Mutating a minibinder against an acyl-CoA thioester hydrolase

Our target was an acyl-CoA thioester hydrolase from Acetobacteraceae.

Its sequence: MPRHHRATYRVYYEDTDALGVMYYAQYLAYAERGRTEALRTEGASVAEMVRLHGCGFVVRHVSLDCLKPVVLDDLITVVSGVTALGGATVKLNQILERDGVAVARLEVTLACVRPNGSPTRIPQRWREVLEGMRSGE

The starting binder: MKYIIKLEGKDGVSLIITLKQTDDPDLIEIEVKYNTPDPNERIKSLEVRKFYKFPGSADEVEKKAVEFLVKDFGVDFDDFEVTLTIEED

Backbone model:
């Protein structure tokens, strides 16, 4: 089985519209938290990468497919795996699950960039953590 | 019936929203494509597909689509040059 990181979150009032249905932006926010926590758990926090190497991740592309509505008080699990790792880029597949059922899927391309937006190589320690998250072919 | 709303913002931001009726008269498929050339934005390109249930009226798709864009996507139409296209299938 490919290695995946899992993080579980409760959907709160602030995440939802007046009918209790989660906004699309909150899918993106929880997905971002999930992949950030994957790195932190392995001792490779994004804040430390910025501090030590002066670079950070931007989302070059994200696609979000909302399969089922997510509502107030749902517990969702963000499942994150790496599908490709380049010099300055990483591609991830992320799934949001509720009770083991996919409620959303994301495909994400991150680019490691300097403050001026120019691409730079992902530092070695972070590369090693991302490689350990590869879901395989 | 398919509705396409194209928004052109300053500095090359583009937003294309496609709304399609499904076999369920209360269920609309919404697809949003967003792109920005701004190097300082955290997300450069976004594609979202979401199904939205329109309670109380299946025949007011245009009105509900505008409400969805404002409420869910946070679109401020004052920031965009708007082109609306309707395609019949």
């Amino acid at each position: 089985m490919p290695r995946h990181h899992r993080a579980t979150y409760r959907v709160y009032y602030e995440d939802t519209d007046a009918l209790g249905v989660m906004y699309y932006a909150q899918y993106l926010a929880y997905a971002e938290r999930g992949r950030t926590e994957a790195l932190r758990t392995e001792g490779a926090s994004v804040a430390e990468m910025v501090r030590l190497h002066g670079c950070g991740f931007v989302v070059r592309h994200v696609s979000l497919d909302c399969l089922k509505p997510v509502v107030l008080d749902d517990l969702i699990t963000v499942v994150s795996g790496v599908t490709a790792l380049g010099g300055a880029t990483v591609k991830l597949n992320q799934i949001l699950e509720r009770d083991g059922v996919a409620v959303a899927r994301l495909e994400v391309t991150l680019a490691c960039v300097r403050p001026n937006g120019s691409p730079t190589r992902i530092p070695q320690r972070w590369r090693e953590v991302l490689e350990g998250m590869r879901s395989g072919e | 019936m398919k509705y396409i709303i194209k928004l052109e913002g300053k500095d090359g931001v583009s937003l294309i929203i496609t709304l399609k009726q499904t076999d369920d008269p209360d269920l609309i498929e919404i697809e949003v494509k967003y792109n920005t050339p701004d190097p300082n934005e955290r997300i450069k390109s976004l594609e979202v597909r979401k199904f939205y249930k329109f309670p109380g009226s299946a025949d007011e798709v245009e009105k509900k689509a505008v409400e969805f864009l404002v409420k869910d996507f946070g679109v401020d139409f004052d920031d965009f040059e708007v082109t609306l296209t309707i395609e019949e299938d």

The structures and outcomes I describe are a model's predictions, plausible but never checked by measurement.

The first trial put glycine in place of the binder's Glu47 and leucine in place of Asp72. My guess from the prediction is that the pair greatly weakened binding. Glu47 had paired its backbone with target Val62 and Leu64, while Asp72 had only grazed the target. The variant could not be placed reliably, perhaps because flexible glycine unsettled the pairing strand.

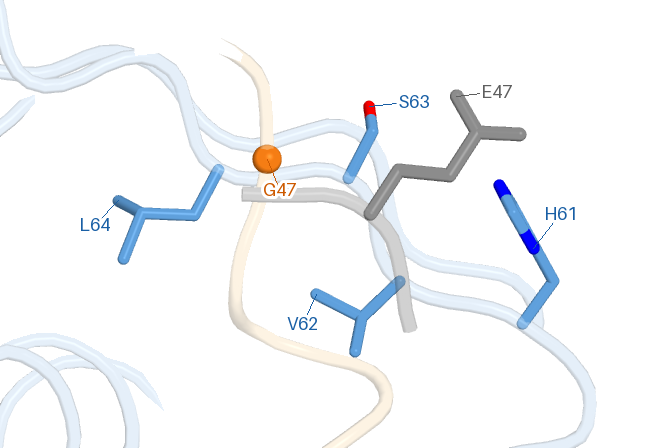
Glycine in place of Glu47, laid onto the earlier pose, with the old side chain gray, the new residue orange and target His61 to Leu64 blue. Each close-up shows one of several predicted models, with close polar atoms joined by dashes; the text counts only contacts that most of the models share.

Next came leucine in place of both Ser45 and Phe51, predicted to bind more loosely than the running best. Binder Ser45 had hydrogen-bonded to target His61, which a leucine side chain cannot do, and Phe51 had brushed target Cys66. No dependable arrangement emerged, so the lost bond was only a suspect.

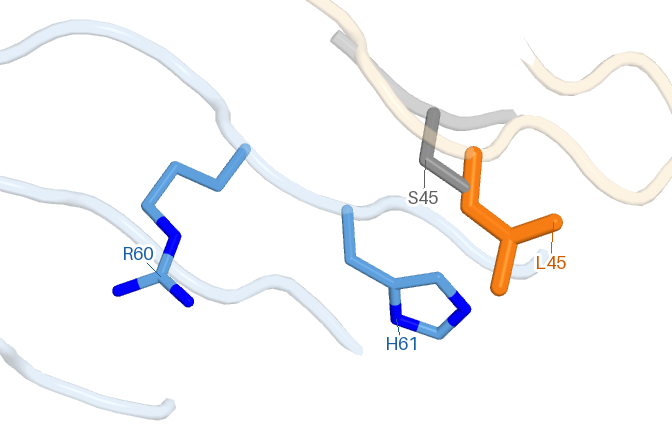
Leucine in place of Ser45, beside target Arg60 and His61.

Swapped into the running best, leucine in place of Arg49 severely impaired modelled binding. The arginine had formed backbone hydrogen bonds with target Leu64 and Cys66 and a salt bridge with Asp65. The variant's position was uncertain, and I suspect a greasy side chain suited that acidic neighbor poorly.

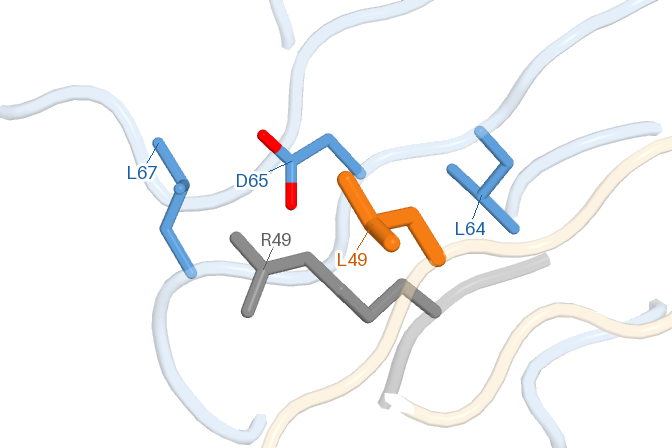
Leucine in place of Arg49, beside target Leu64, Asp65 and Leu67.

Introducing leucine in place of Ile43 and lysine in place of Arg49 raised the binder's predicted affinity. Leu43 still rested on target Val59. Lys49 kept the positive charge and backbone bonds, lying against target Asp65 without the salt bridge. Nearby, binder Arg42 and Lys44 shifted their backbone bonds from target Val59 to Arg60, and Arg42 settled against target Val58. The loop may have fitted better, though I cannot credit either mutation alone. Both were carried forward.

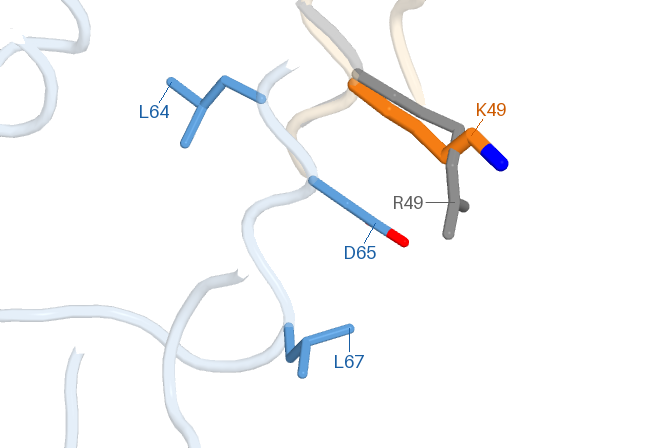
Lysine in place of Arg49, beside target Leu64, Asp65 and Leu67.

Carrying arginine in place of Phe68, the binder formed a stronger predicted interaction than the running best. The phenylalanine, on the binder's helix, had made no lasting target contact, whereas arginine formed a salt bridge with Asp17 in a target loop. That charge pair probably outweighed a few contacts lost around target Tyr23 and Tyr24. Arg68 stayed.

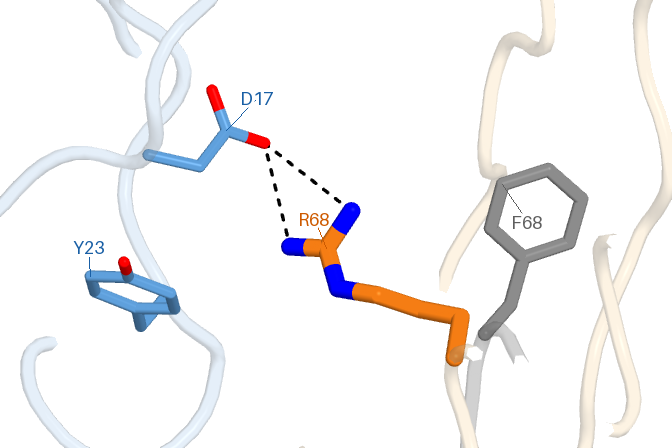
Arginine in place of Phe68, with target Asp17 and Tyr23.

For tyrosine in place of both Val32 and Lys53, my reading of the prediction is that binding strengthened. Binder position 32 had no steady target contact before or after, and position 53 still only skimmed target Leu19. Binder Asp72 regained contact with target Tyr23, but the contacts offered little explanation. Both tyrosines joined the running best.

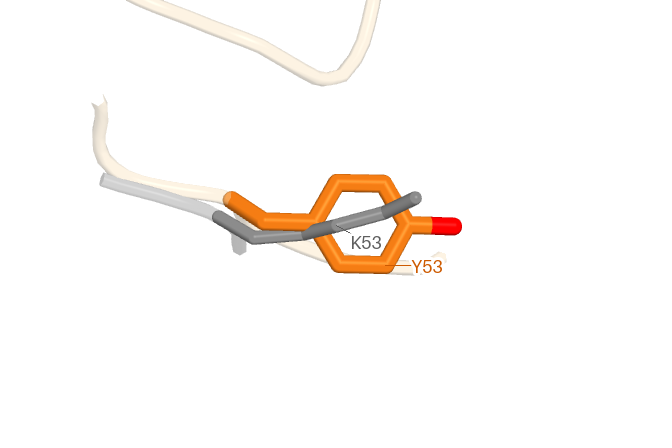
Tyrosine in place of Lys53, with no target residue near enough to draw.

Then came tyrosine in place of Glu47 and alanine in place of Val48, predicted to be far looser than the running best. Glu47 had lain against target Ser63, and Val48 against target Tyr24 and Leu64. The model found no convincing placement. Alanine may have been too small to cover that hydrophobic patch, though the tyrosine could also have contributed.

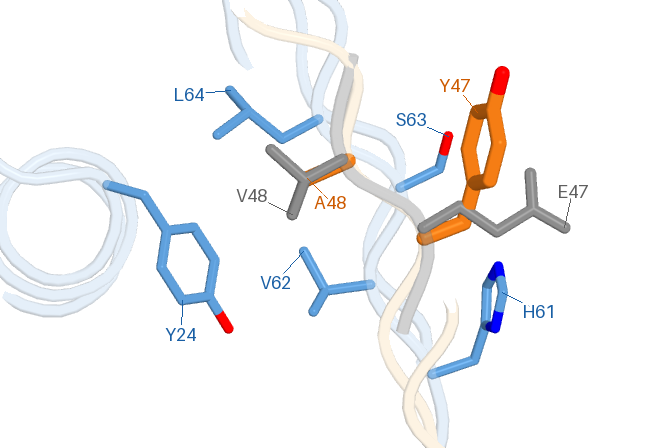
Tyrosine in place of Glu47 and alanine in place of Val48, with target Tyr24 and His61 to Leu64.

Swapped into the running best, isoleucine in place of binder Leu19 and tyrosine in place of Glu47 impaired computed binding. Tyr47 preserved the backbone bonds and the contact with target Ser63, and position 19 stayed off the interface, so the contacts left the decline unexplained. It was milder than in the previous trial, hinting that shrinking Val48 had been costly.

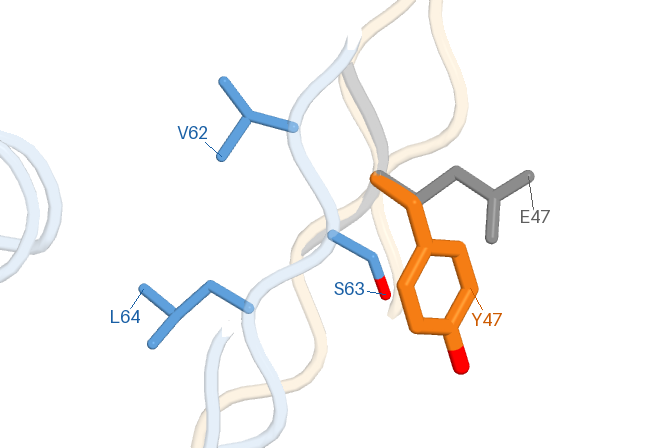
Tyrosine in place of Glu47, beside target Val62, Ser63 and Leu64.

Introducing phenylalanine in place of Leu69 and asparagine in place of Asp89 sharply lowered the binder's predicted affinity. Neither position steadily touched the target before or after, although binder Asp72 moved from target Tyr23 to Tyr24. A bulkier ring might have nudged the binder's helix, but that is speculation.

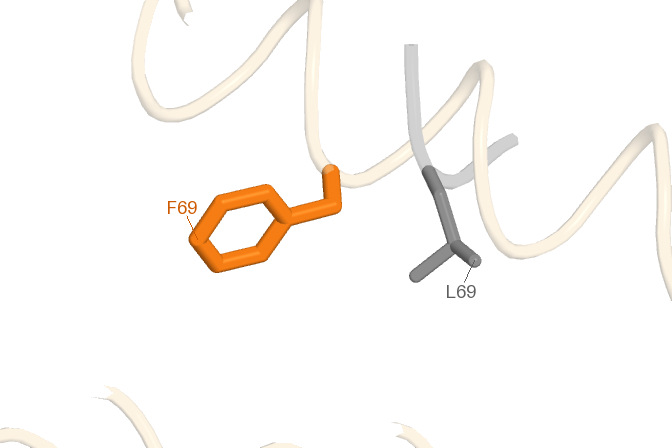
Phenylalanine in place of Leu69, with the old binder laid onto the new pose and no target residue close enough to show.

Carrying threonine in place of Lys6 and glycine in place of Arg42, the binder formed a much weaker modelled interaction than the running best. Position 6 stayed out of contact. Gly42 kept the backbone hydrogen bond to target Arg60 but no longer leaned on Val58, suggesting that the arginine's side chain had mattered.

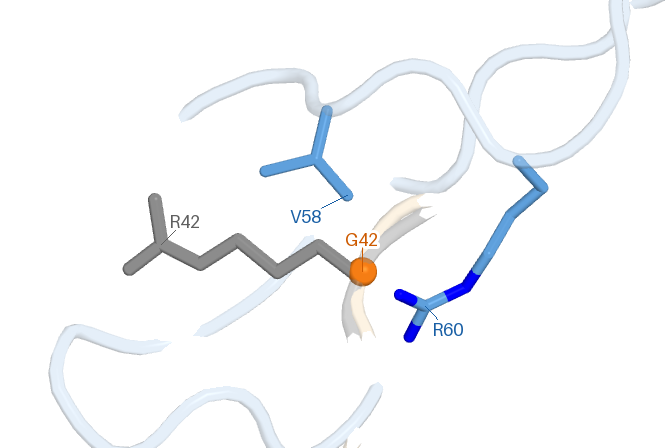
Glycine in place of Arg42, beside target Val58 and Arg60.

With serine in place of Lys50 and asparagine in place of Phe51, my guess from the model is that binding weakened greatly. Lys50 had hydrogen-bonded to the backbone of target Met22 and lain against Tyr24 and Cys66. Serine kept only Cys66, presumably being too short to reach the others. Asn51 also lost phenylalanine's faint touch on that cysteine.

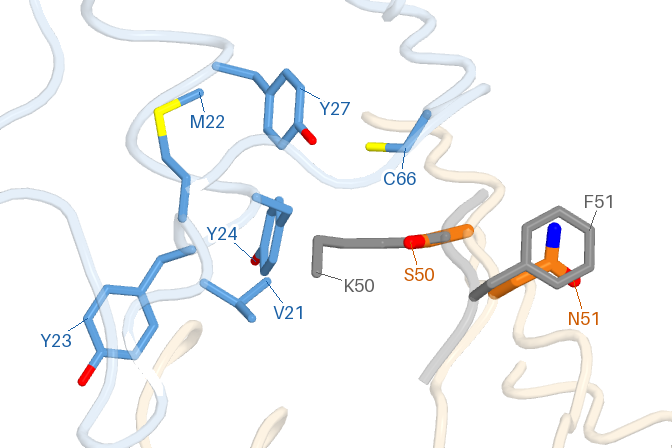
Serine in place of Lys50 and asparagine in place of Phe51, with target residues including Met22, Tyr24 and Cys66.

Next was arginine in place of Glu41, expected to be much looser than the running best. Both residues merely grazed target Arg60, and elsewhere contacts shifted from target Tyr23 to Tyr24. None of that clearly explained the drop, though reversing the charge near Arg60 may have introduced repulsion.

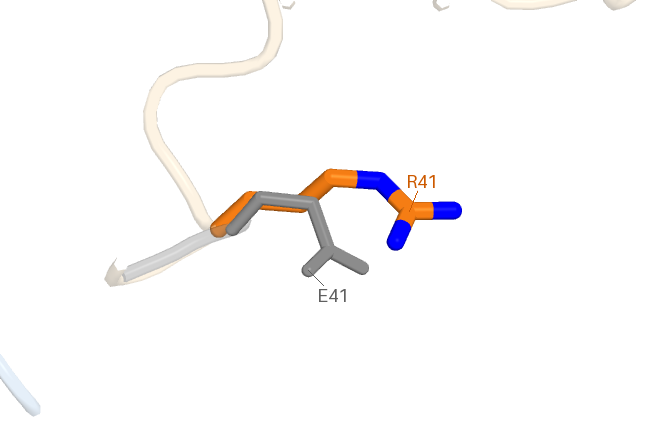
Arginine in place of Glu41, with no target residue within drawing distance.

Swapped into the running best, leucine in place of Lys49 and histidine in place of Phe73 badly impaired predicted binding. Lys49 had paired with target Leu64 and Cys66, and Phe73 had pressed against target Tyr24. The complex could not be modelled confidently. Leucine alone at 49 had done similar damage earlier, so histidine's share remained unknown.

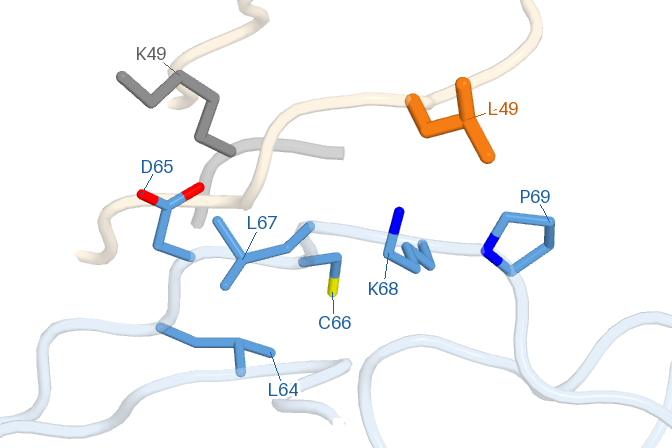
Leucine in place of Lys49, laid onto the earlier pose beside target Leu64 to Pro69.

Introducing proline in place of Arg42 steeply lowered the binder's computed affinity. Proline retained both the contact with target Val58 and the backbone bond to Arg60, so those were apparently not enough. The loop may have missed arginine's charge or reach, or tolerated the rigid ring poorly.

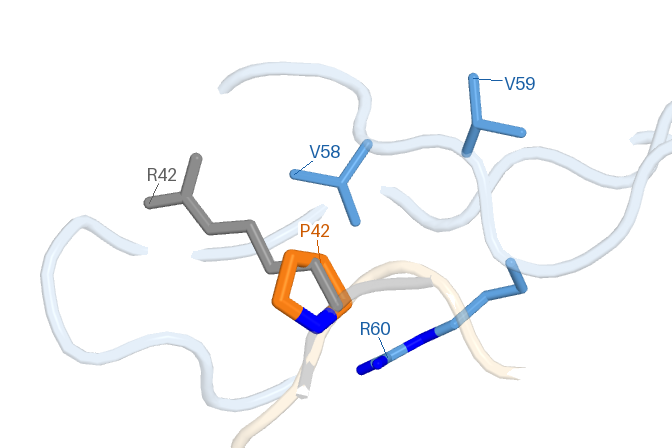
Proline in place of Arg42, beside target Val58, Val59 and Arg60.

Carrying leucine in place of both Arg42 and Tyr53, the binder formed a far weaker predicted interaction than the running best. Leu53 nestled against target Leu19 and Val21, and binder Phe51 reached target Leu67 and Lys68, but Leu42 lost target Val58. I infer that the added packing could not make up for the arginine.

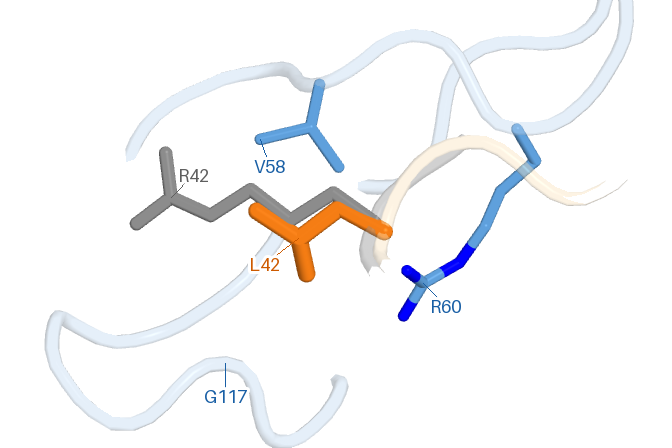
Leucine in place of Arg42, with target Val58, Arg60 and Gly117.

For glutamate in place of Arg42 and tyrosine in place of Lys50, I read the prediction as greatly weakened binding. Glu42 kept the position's contacts while reversing its charge. Tyr50 still touched target Tyr24 and Cys66 but lost the hydrogen bond to Met22, and binder Arg68 lost its salt bridge to target Asp17. Either mutation could have been responsible.

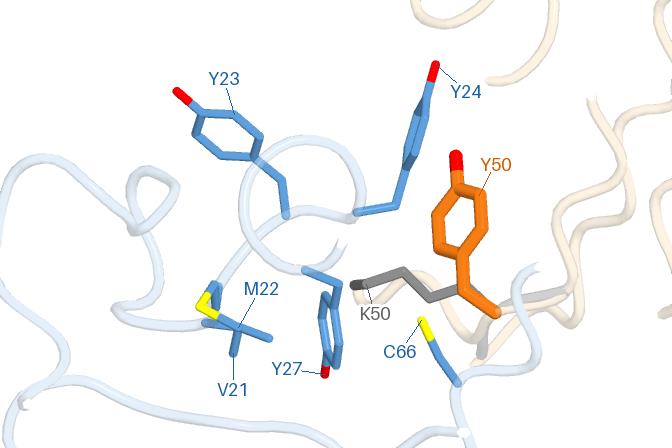
Tyrosine in place of Lys50, with target residues including Met22, Tyr24 and Cys66.

The best design overall therefore came from the sixth trial. It carried Tyr32, Leu43, Lys49, Tyr53 and Arg68, and was predicted to bind far better than the starting binder.

Its sequence: MKYIIKLEGKDGVSLIITLKQTDDPDLIEIEYKYNTPDPNERLKSLEVKKFYYFPGSADEVEKKAVERLVKDFGVDFDDFEVTLTIEED

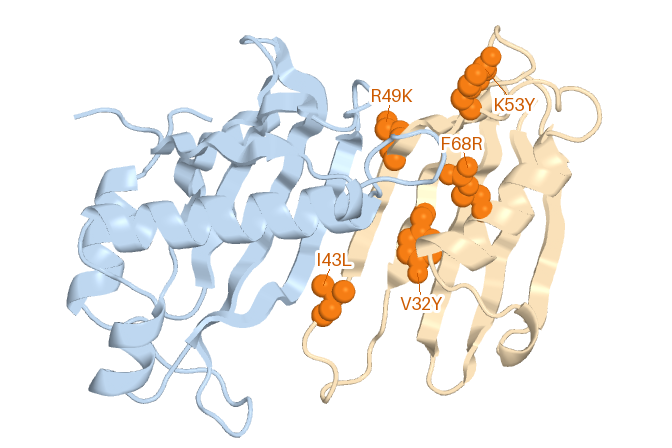
The final complex, with the target pale blue, the binder pale orange and side chains that differ from the start as orange spheres.

So what did this target want? The predictions favored a binder that paired its backbone, from Lys44 to Lys49, with the target strand from Arg60 to Cys66. Along that stretch they favored a small hydrogen-bonding residue at 45 beside target His61, and a positive residue at 49 near target Asp65. Hydrophobic side chains supplied the packing, with Leu43 on target Val59, Leu46 on target Val62, and Val48 and Phe73 on target Tyr24.

Around the strand, the predictions favored long, positive side chains: arginine at 42 against target Val58, lysine at 50 reaching the backbone of target Met22, and arginine at 68 facing target Asp17.

They argued most directly against leucine at binder position 49, proline at 42 and arginine at 41, each tried alone. Less certainly, because those mutations came in pairs, they disfavored other replacements of Arg42, leucine at 45, glycine or tyrosine at 47, alanine at 48, and serine or tyrosine at 50.